# Substitutions in a minibinder against a DUF4174 domain

The surface that the binder covered on its target, a DUF4174 domain-containing protein from Cytophagales, was made largely of loops. One loop offered a tryptophan and a glutamine, another an aspartate beside a pair of glycines, and a neighbouring helix added a tyrosine and a methionine.

Target sequence: MRQLLLLSMLLLPIDAQPAEPTLRQWLAERQWKNRIVLLYAPSANTPELRQQRQLFSADRPGLDERDLLVRELTADNLSATDRAYLSRTLDVPETGFQALLIGKDGGVKLRQSSPFTLKQLFSTIDGMYMRQQEMKKSRR

Starting binder, a helical protein of 64 residues: SSIIEMAAYIKMRLKTAFKRYGKNPSKLPPGSAGGREFRDIRRMLRELYRKDPAAARRVVRQVL

Folding the sequences together gives this model.
């Protein structure tokens, strides 16, 4: 019963890729390779975006070591498809600033309406199973 | 990550979820912590199946 239930859930159609990827496709292409900080804001001039950029500038090598990519999305530049994906699948409110940390497994690990500090971000990432395996492989 | 590493991760998550929430996921409320965990595991298994169906079937078989 358990095996049949799990097997029946494995039947997925293969999606065709468009010329410019949707946010869902962009994230899917990076799953198992990168961690993502997804930043949603009303506009490019939103103060929390500048604050987040400044925080990240303090340790770009630390972000790179953790395979972290930053993706900024603004409400005034989103397609209807990506707006729906953000609201319905990622549960991002349509107003205000939101920061999400998405793990290599595609799961949302952190969600908040203020910028991530590096301490918060790195302590969360360094506690992840895959991060600990990465650090073991790099130690000699 | 390789298919081998992805499969090992999903297997670890599935074993841990069975230990924590029981071996009958269909009885868990969808909004519960267990319901959310198994939903996430099912998503990852579908993704593994798309890349390597035999690997996905092995993960399920090896945990049951």
């Amino acid at each position: 019963m358990r095996q049949l239930l799990l097997l029946s859930m494995l039947l997925l159609p293969i999606d065709a890729q468009p010329a410019e990827p949707t946010l869902r496709q962009w994230l899917a292409e990076r799953q198992w390779k990168n961690r993502i900080v997804l930043l949603y804001a009303p506009s490019a001039n939103t103060p929390e975006l500048r604050q987040q950029r400044q925080l990240f500038s303090a340790d770009r090598p630390g972000l790179d070591e953790r395979d972290l990519l930053v993706r900024e999305l603004t409400a005034d530049n989103l397609s209807a498809t990506d707006r729906a994906y953000l609201s319905r699948t990622l549960d991002v409110p349509e107003t205000g600033f939101q920061a999400l940390l998405i793990g290599k497994d595609g799961g949302v690990k952190l969600r908040q309406s203020s910028p991530f500090t590096l301490k918060q971000l790195f302590s969360t990432i360094d506690g992840m199973y895959m991060r600990q395996q990465e650090m073991k492989k790099s130690r000699r | 990550s390789s298919i081998i590493e992805m499969a090992a991760y999903i297997k670890m998550r599935l074993k841990t979820a069975f230990k924590r929430y029981g071996k009958n996921p269909s009885k868990l409320p969808p909004g519960s912590a267990g319901g959310r965990e198994f939903r996430d595991i099912r998503r990852m298994l579908r993704e593994l199946y798309r890349k390597d169906p035999a690997a996905a079937r092995r993960v399920v078989r090896q945990v049951l």

All structures and changes in binding described here came from computation, and none was checked by experiment.

In the starting model, the binder's first helix placed Met6 against target Trp32 and Met12 against target Tyr129. Binder Tyr9 lay among target Trp32, Asp105, Tyr129 and Met130, hydrogen bonding to the aspartate. Binder Arg13 and Glu5 formed salt bridges with target Asp105 and Lys137, respectively. The second helix brought Asp40, Arg43, Met44 and Glu47 to the target's loops. Each round altered the working design, the best one found up to then, and was compared with it.

Round 1. M6K/F18W/A56K scored far below the starting design, and no reliable bound arrangement emerged. Of these binder positions, only Met6 had touched the target consistently, lying against Trp32. A charged lysine may have been a poor replacement beside that aromatic ring, but the other substitutions could have disturbed the binder's own helices, so the cause remained open.

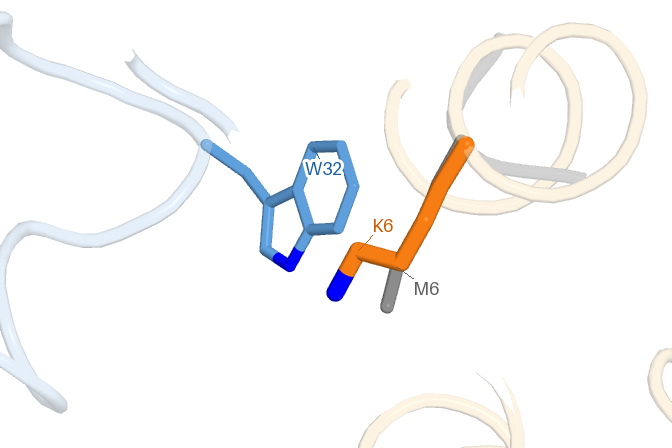
M6K beside target Trp32, overlaid on the earlier pose, with the old side chain gray, the new one orange and target residues blue. These views use one predicted model apiece and draw its polar contacts as dashes; the text goes by what most predictions agree on, which may be fewer bonds.

Round 2. S2L brought a large predicted gain. Binder Ser2, near the start of the first helix, had made no lasting contact, whereas leucine rested against target Trp32 and the binder shifted its position. A larger nonpolar side chain plausibly covered more of the tryptophan's ring, although the shift may also have contributed. S2L entered the working design.

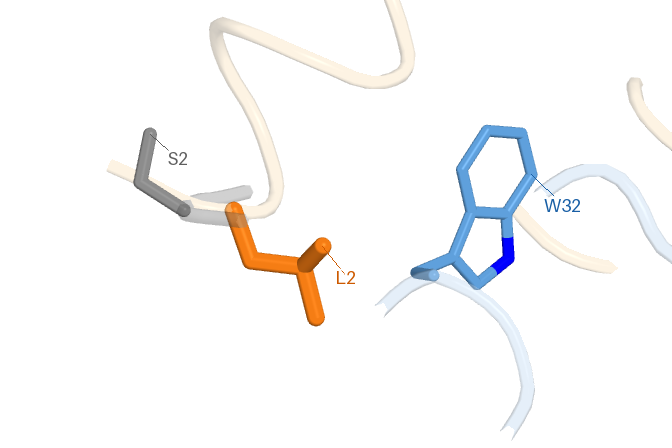
S2L shown with target Trp32.

Round 3. R13A was predicted to diminish binding greatly, and the model could no longer place the binder with confidence. Arg13 had formed a salt bridge with target Asp105 while lying near the positive target Lys109. Alanine removed both the attraction and the possible repulsion, and the result suggested that the attraction mattered much more. Arg13 stayed.

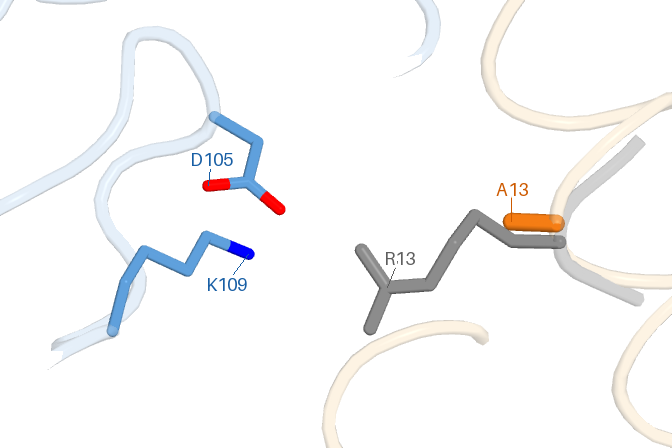
R13A shown with target Asp105 and Lys109.

Round 4. E47V ranked worse than the working design. Binder Glu47, on the second helix, had hydrogen bonded to target Gln31, while the short, nonpolar valine only grazed Gln31 and Trp32. Along the same helix, Arg43 lost its hydrogen bond to the backbone of target Asp105, and Met44 lost contact with that residue. The glutamate may have helped seat this helix, and it was retained.

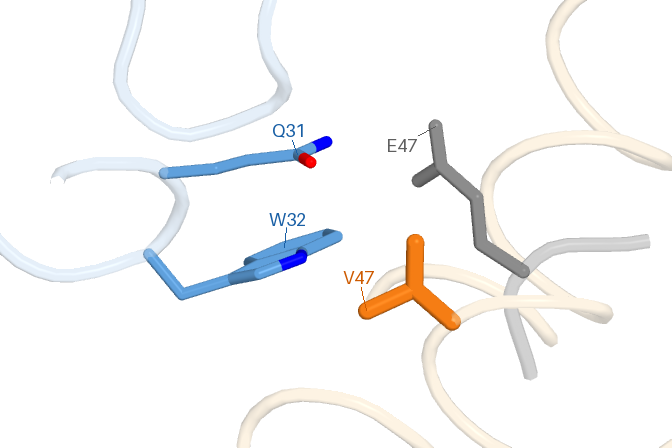
E47V shown with target Gln31 and Trp32.

Round 5. M6L gave a large predicted loss, with no dependable model of the complex. Leucine is about as large and nonpolar as methionine, so hydrophobicity alone seemed insufficient at this binder position. Methionine's flexible, unbranched chain may have fitted against target Trp32 in a way that a branched one could not.

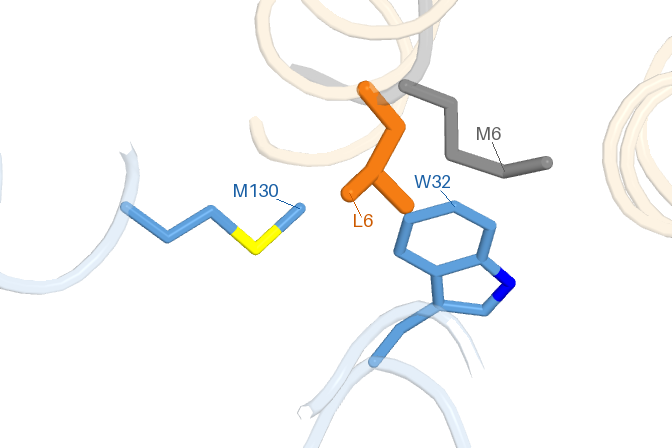
M6L shown with target Trp32 and Met130.

Round 6. E47N scored far below the working design and left the binder's placement uncertain. Asparagine can form hydrogen bonds, but it is shorter than the glutamate that had reached target Gln31, and it is uncharged. It also favors helices less. Any of these differences could have mattered, and polarity by itself did not preserve the predicted binding.

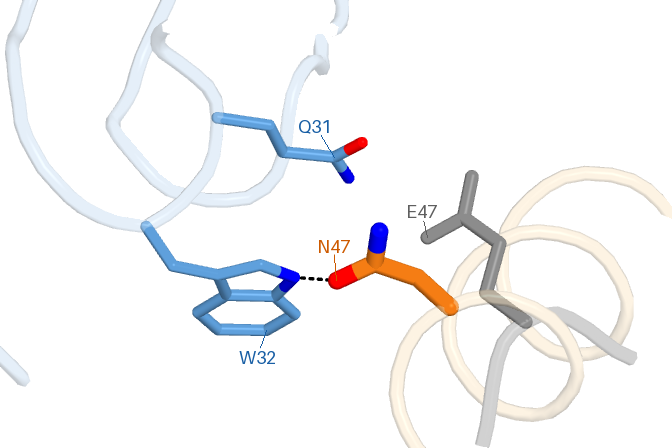
E47N shown with target Gln31 and Trp32.

Round 7. E5K was predicted to boost binding. Binder Glu5 gave up its salt bridge with target Lys137, and the new lysine hydrogen bonded to the backbone of target Trp32. Lysine can donate a hydrogen bond to a backbone carbonyl, and such an anchor may have been worth more than an ion pair with a flexible side chain near the target's end. The working design now carried S2L/E5K.

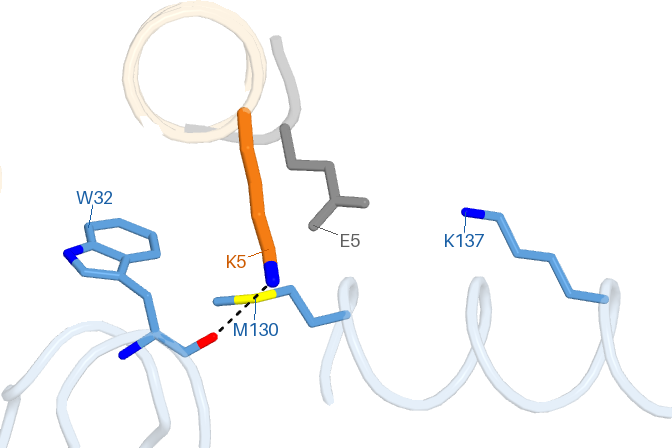
E5K shown with target Trp32, Met130 and Lys137.

Round 8. D40E ranked worse and was set aside. Binder Asp40, on the second helix, had sat close to the likewise negative target Asp105, and the longer glutamate kept that unfavorable pairing. Binder Met44 lost contact with Asp105, while Lys5 gained contact with target Met130. These small rearrangements did not clearly account for the result.

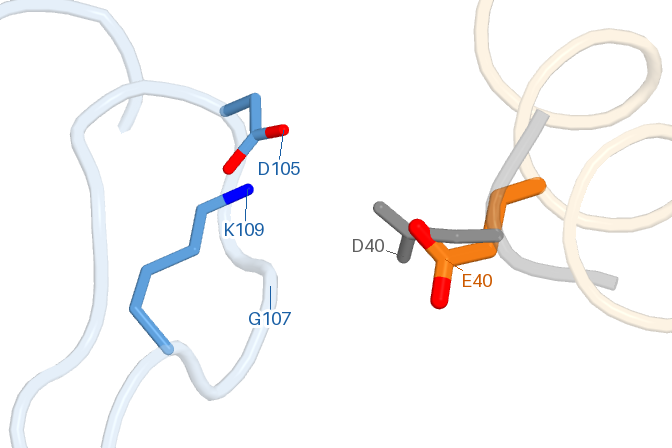
D40E shown with target Asp105, Gly107 and Lys109.

Round 9. R13L/R43L/E47V produced a large predicted loss, and no credible binding pose was found. Nonpolar side chains replaced the binder groups that had bonded to the side chain of target Asp105, to its backbone and to target Gln31. Earlier losses at positions 13 and 47 made the result unsurprising, but the share of each substitution could not be separated.

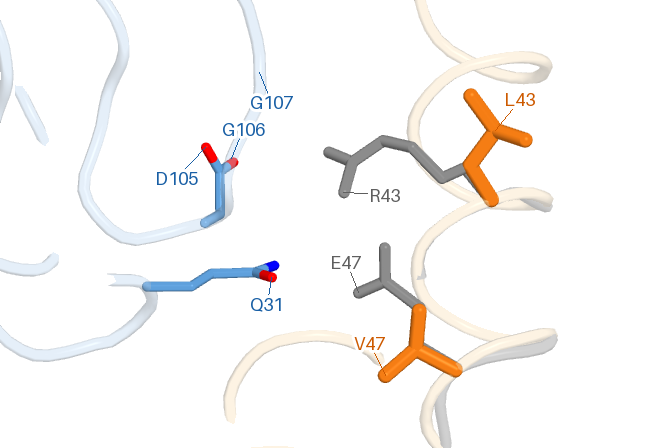
R43L and E47V overlaid on the earlier pose, with target Gln31, Asp105, Gly106 and Gly107.

Round 10. D40F scored below the working design. Phenylalanine removed the binder's negative charge near target Asp105 and lay against Asp105 and Gly107. However, the binder moved: Arg43 and Met44 lost their interactions with Asp105, and Glu47 lost its bond to target Gln31. The bulky ring probably displaced the second helix, at a cost greater than any relief from repulsion.

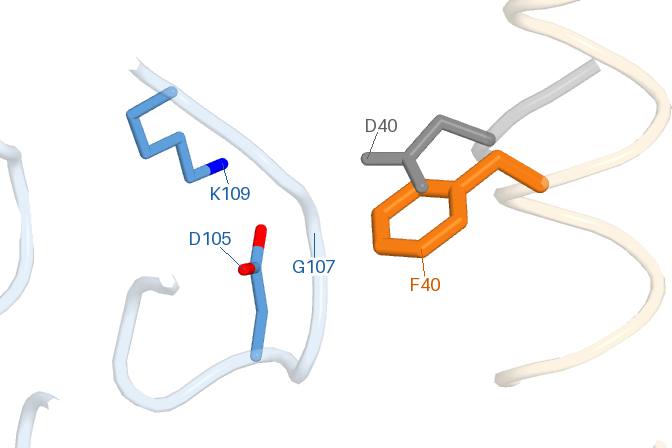
D40F shown with target Asp105, Gly107 and Lys109.

Round 11. M44H was predicted to diminish binding. Histidine touched target Trp32 and Asp105, just as binder Met44 had. Binder Arg43 lost its backbone hydrogen bond, while Glu47 gained a bond to Trp32 and Lys5 reached target Met130. The added contacts did not make a better design, perhaps because a rigid, polar ring suited the space beside the tryptophan less well than a nonpolar chain.

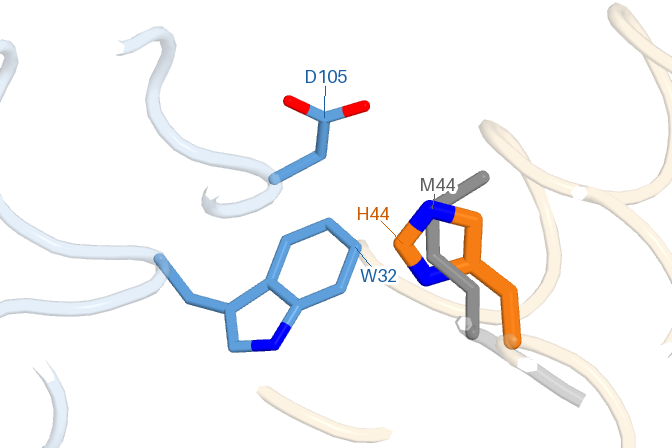
M44H shown with target Trp32 and Asp105.

Round 12. R13Y ranked far worse. Binder Arg13's salt bridge with target Asp105 disappeared, and tyrosine made only glancing contact with Asp105 and Lys109. Binder Asp40 also ceased to lie close to Asp105. Since both a small and a large neutral side chain had now fared badly here, positive charge looked more important than bulk.

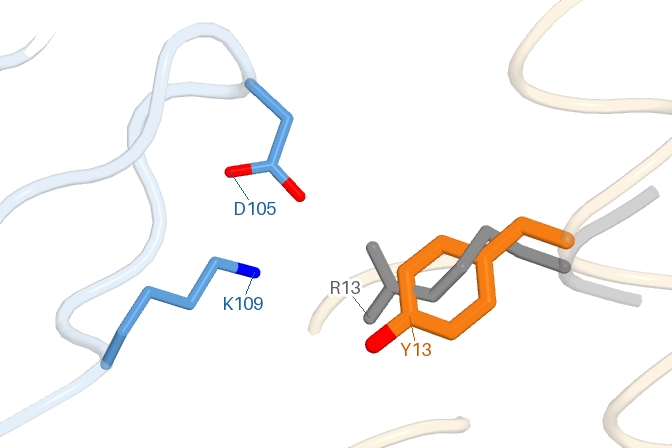
R13Y shown with target Asp105 and Lys109.

Round 13. E47I led to a large predicted loss, without a trustworthy bound structure. Like valine, isoleucine cannot hydrogen bond to target Gln31 through its side chain, and it branches close to the backbone, which is less comfortable in a helix. The contacts did not explain why it fared worse than valine, but every replacement so far pointed to keeping binder Glu47.

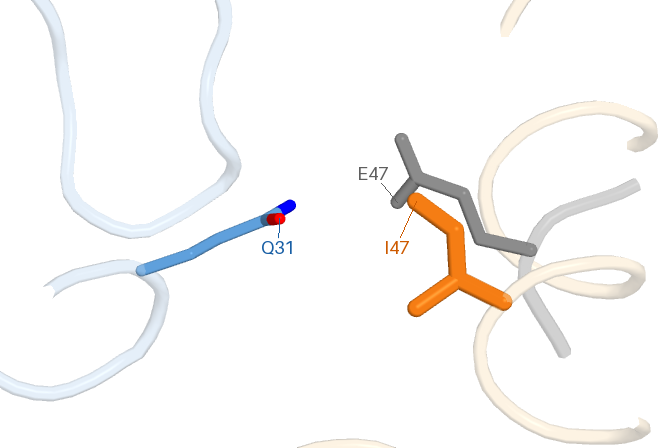
E47I shown with target Gln31.

Round 14. R43V scored about level with the working design and was not adopted. Binder Arg43 had bonded to the backbone of target Asp105 and lain against Gly106, whereas valine made no persistent contact. Binder Asp40 and Met44 drew away from Asp105, Glu47 lost its bond to target Gln31, and Lys5 gained contact with target Met130. Reduced repulsion may have offset the losses. The result cautioned against blaming earlier setbacks on either hydrogen bond alone.

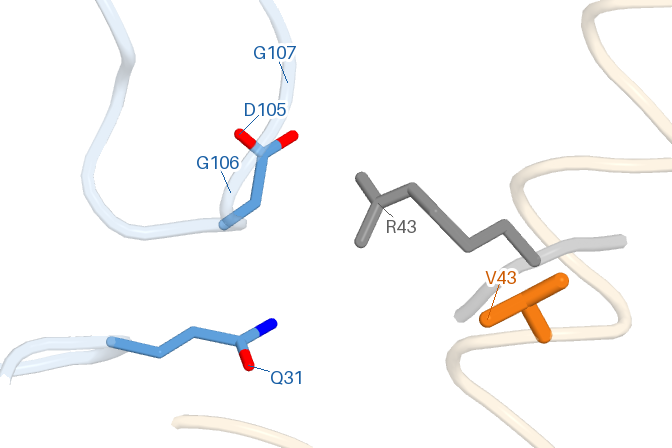
R43V shown with target Gln31, Asp105, Gly106 and Gly107.

Round 15. K5E/Y9F/D40R was predicted to diminish binding sharply, leaving no well-defined complex. K5E removed the lysine that bonded to target Trp32, Y9F deleted the hydroxyl that bonded to target Asp105, and D40R reversed a charge near that aspartate. Glu5 had supported a bound model before round 7, so the other substitutions probably contributed, though neither was tested alone.

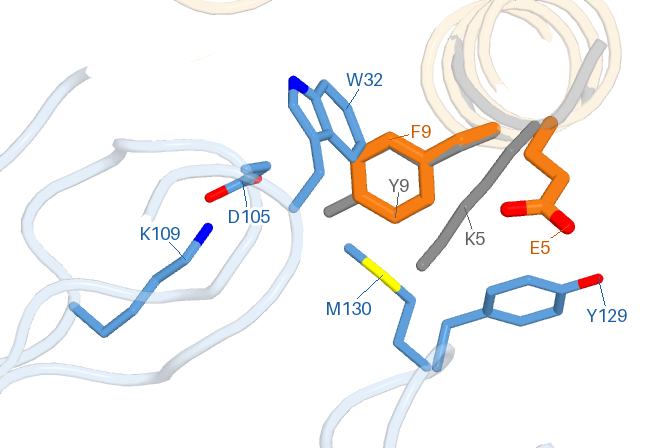
Y9F and K5E overlaid on the earlier pose, with target Trp32, Asp105, Lys109, Tyr129 and Met130.

Round 16. M6F ranked far worse, and the binder could not be positioned reliably. An aromatic ring can stack against tryptophan, but phenylalanine is broader and stiffer than the methionine that had lain against target Trp32. Together with M6L, this suggested a tight space that required a slender side chain from the binder.

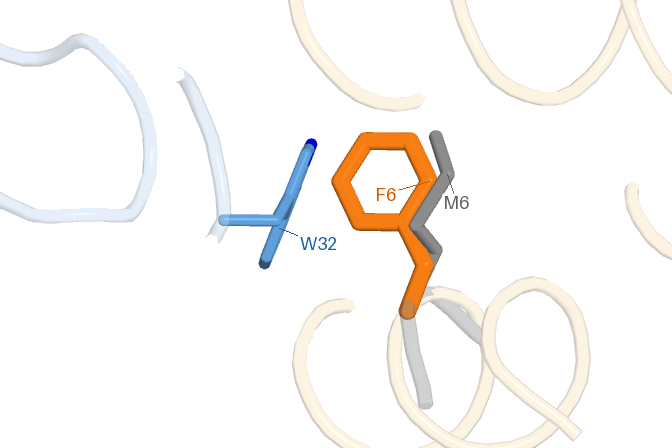
M6F overlaid on the earlier pose, with target Trp32.

Round 17. R13K gave a predicted loss, milder than those with alanine or tyrosine. Lysine kept the binder's positive charge near target Lys109 but did not form the salt bridge with target Asp105. Binder Lys5 also lost its bond to target Trp32, and Asp40 moved away from Asp105. Arginine's longer reach and broad guanidinium group were probably needed to engage the aspartate.

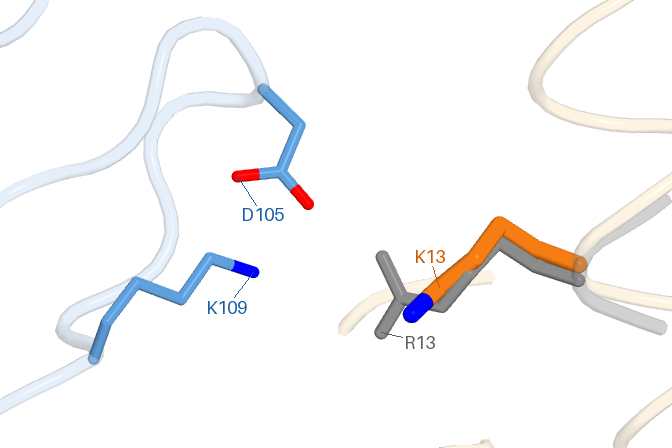
R13K shown with target Asp105 and Lys109.

Round 18. D40E/M44L/R57L scored above the working design. Binder Glu40 only brushed target Gly107 and no longer lay close to Asp105. Leu44 kept the contact with target Trp32 but not with Asp105, and position 57, on the third helix, had no regular target contact before or after. Since D40E alone had ranked worse, the benefit presumably came from the other substitutions or from the combination, perhaps through a better fit at Trp32 and less repulsion. All three were kept.

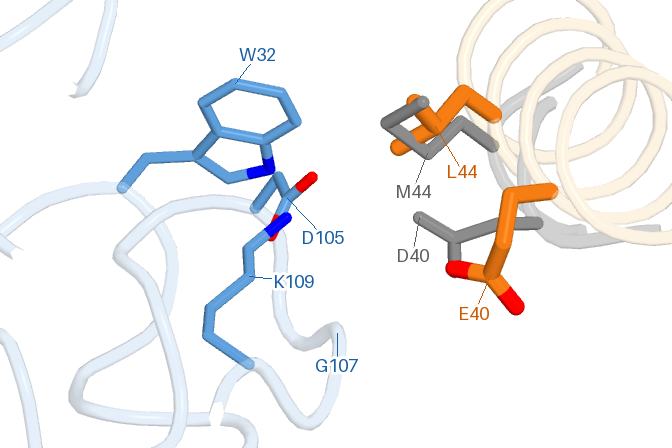
M44L and D40E shown with target Trp32, Asp105, Gly107 and Lys109.

The best design overall carried S2L/E5K/D40E/M44L/R57L. It ranked far better than the starting binder, and its interface was predicted with confidence.

Final binder: SLIIKMAAYIKMRLKTAFKRYGKNPSKLPPGSAGGREFREIRRLLRELYRKDPAAALRVVRQVL

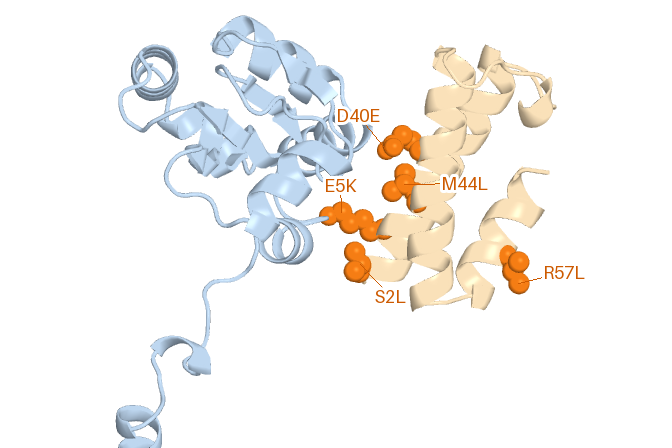
The final complex, with the target pale blue, the binder pale orange and side chains that differ from the start shown as orange spheres.

The predictions favored a binder organized around target Trp32 and Asp105. Around the tryptophan, they favored leucine at binder position 2, specifically methionine at 6, and a nonpolar chain such as methionine or leucine at 44. Lysine at 5 added a bond to the tryptophan's backbone. At the aspartate, they favored arginine at 13, despite the nearby target Lys109. Binder Tyr9 spanned both sites and, with Met12, covered target Tyr129, although neither position was tested alone. Glutamate was preferred at 47, facing target Gln31, while position 43 tolerated valine.

The substitutions to avoid, according to the predictions, were branched or aromatic residues at 6, shorter or neutral residues at 13 and 47, histidine at 44, and phenylalanine or an unaccompanied glutamate at 40. Designs tended to fare best when they added contact with target Trp32 while preserving the fit of Met6 and the salt bridge from Arg13 to target Asp105.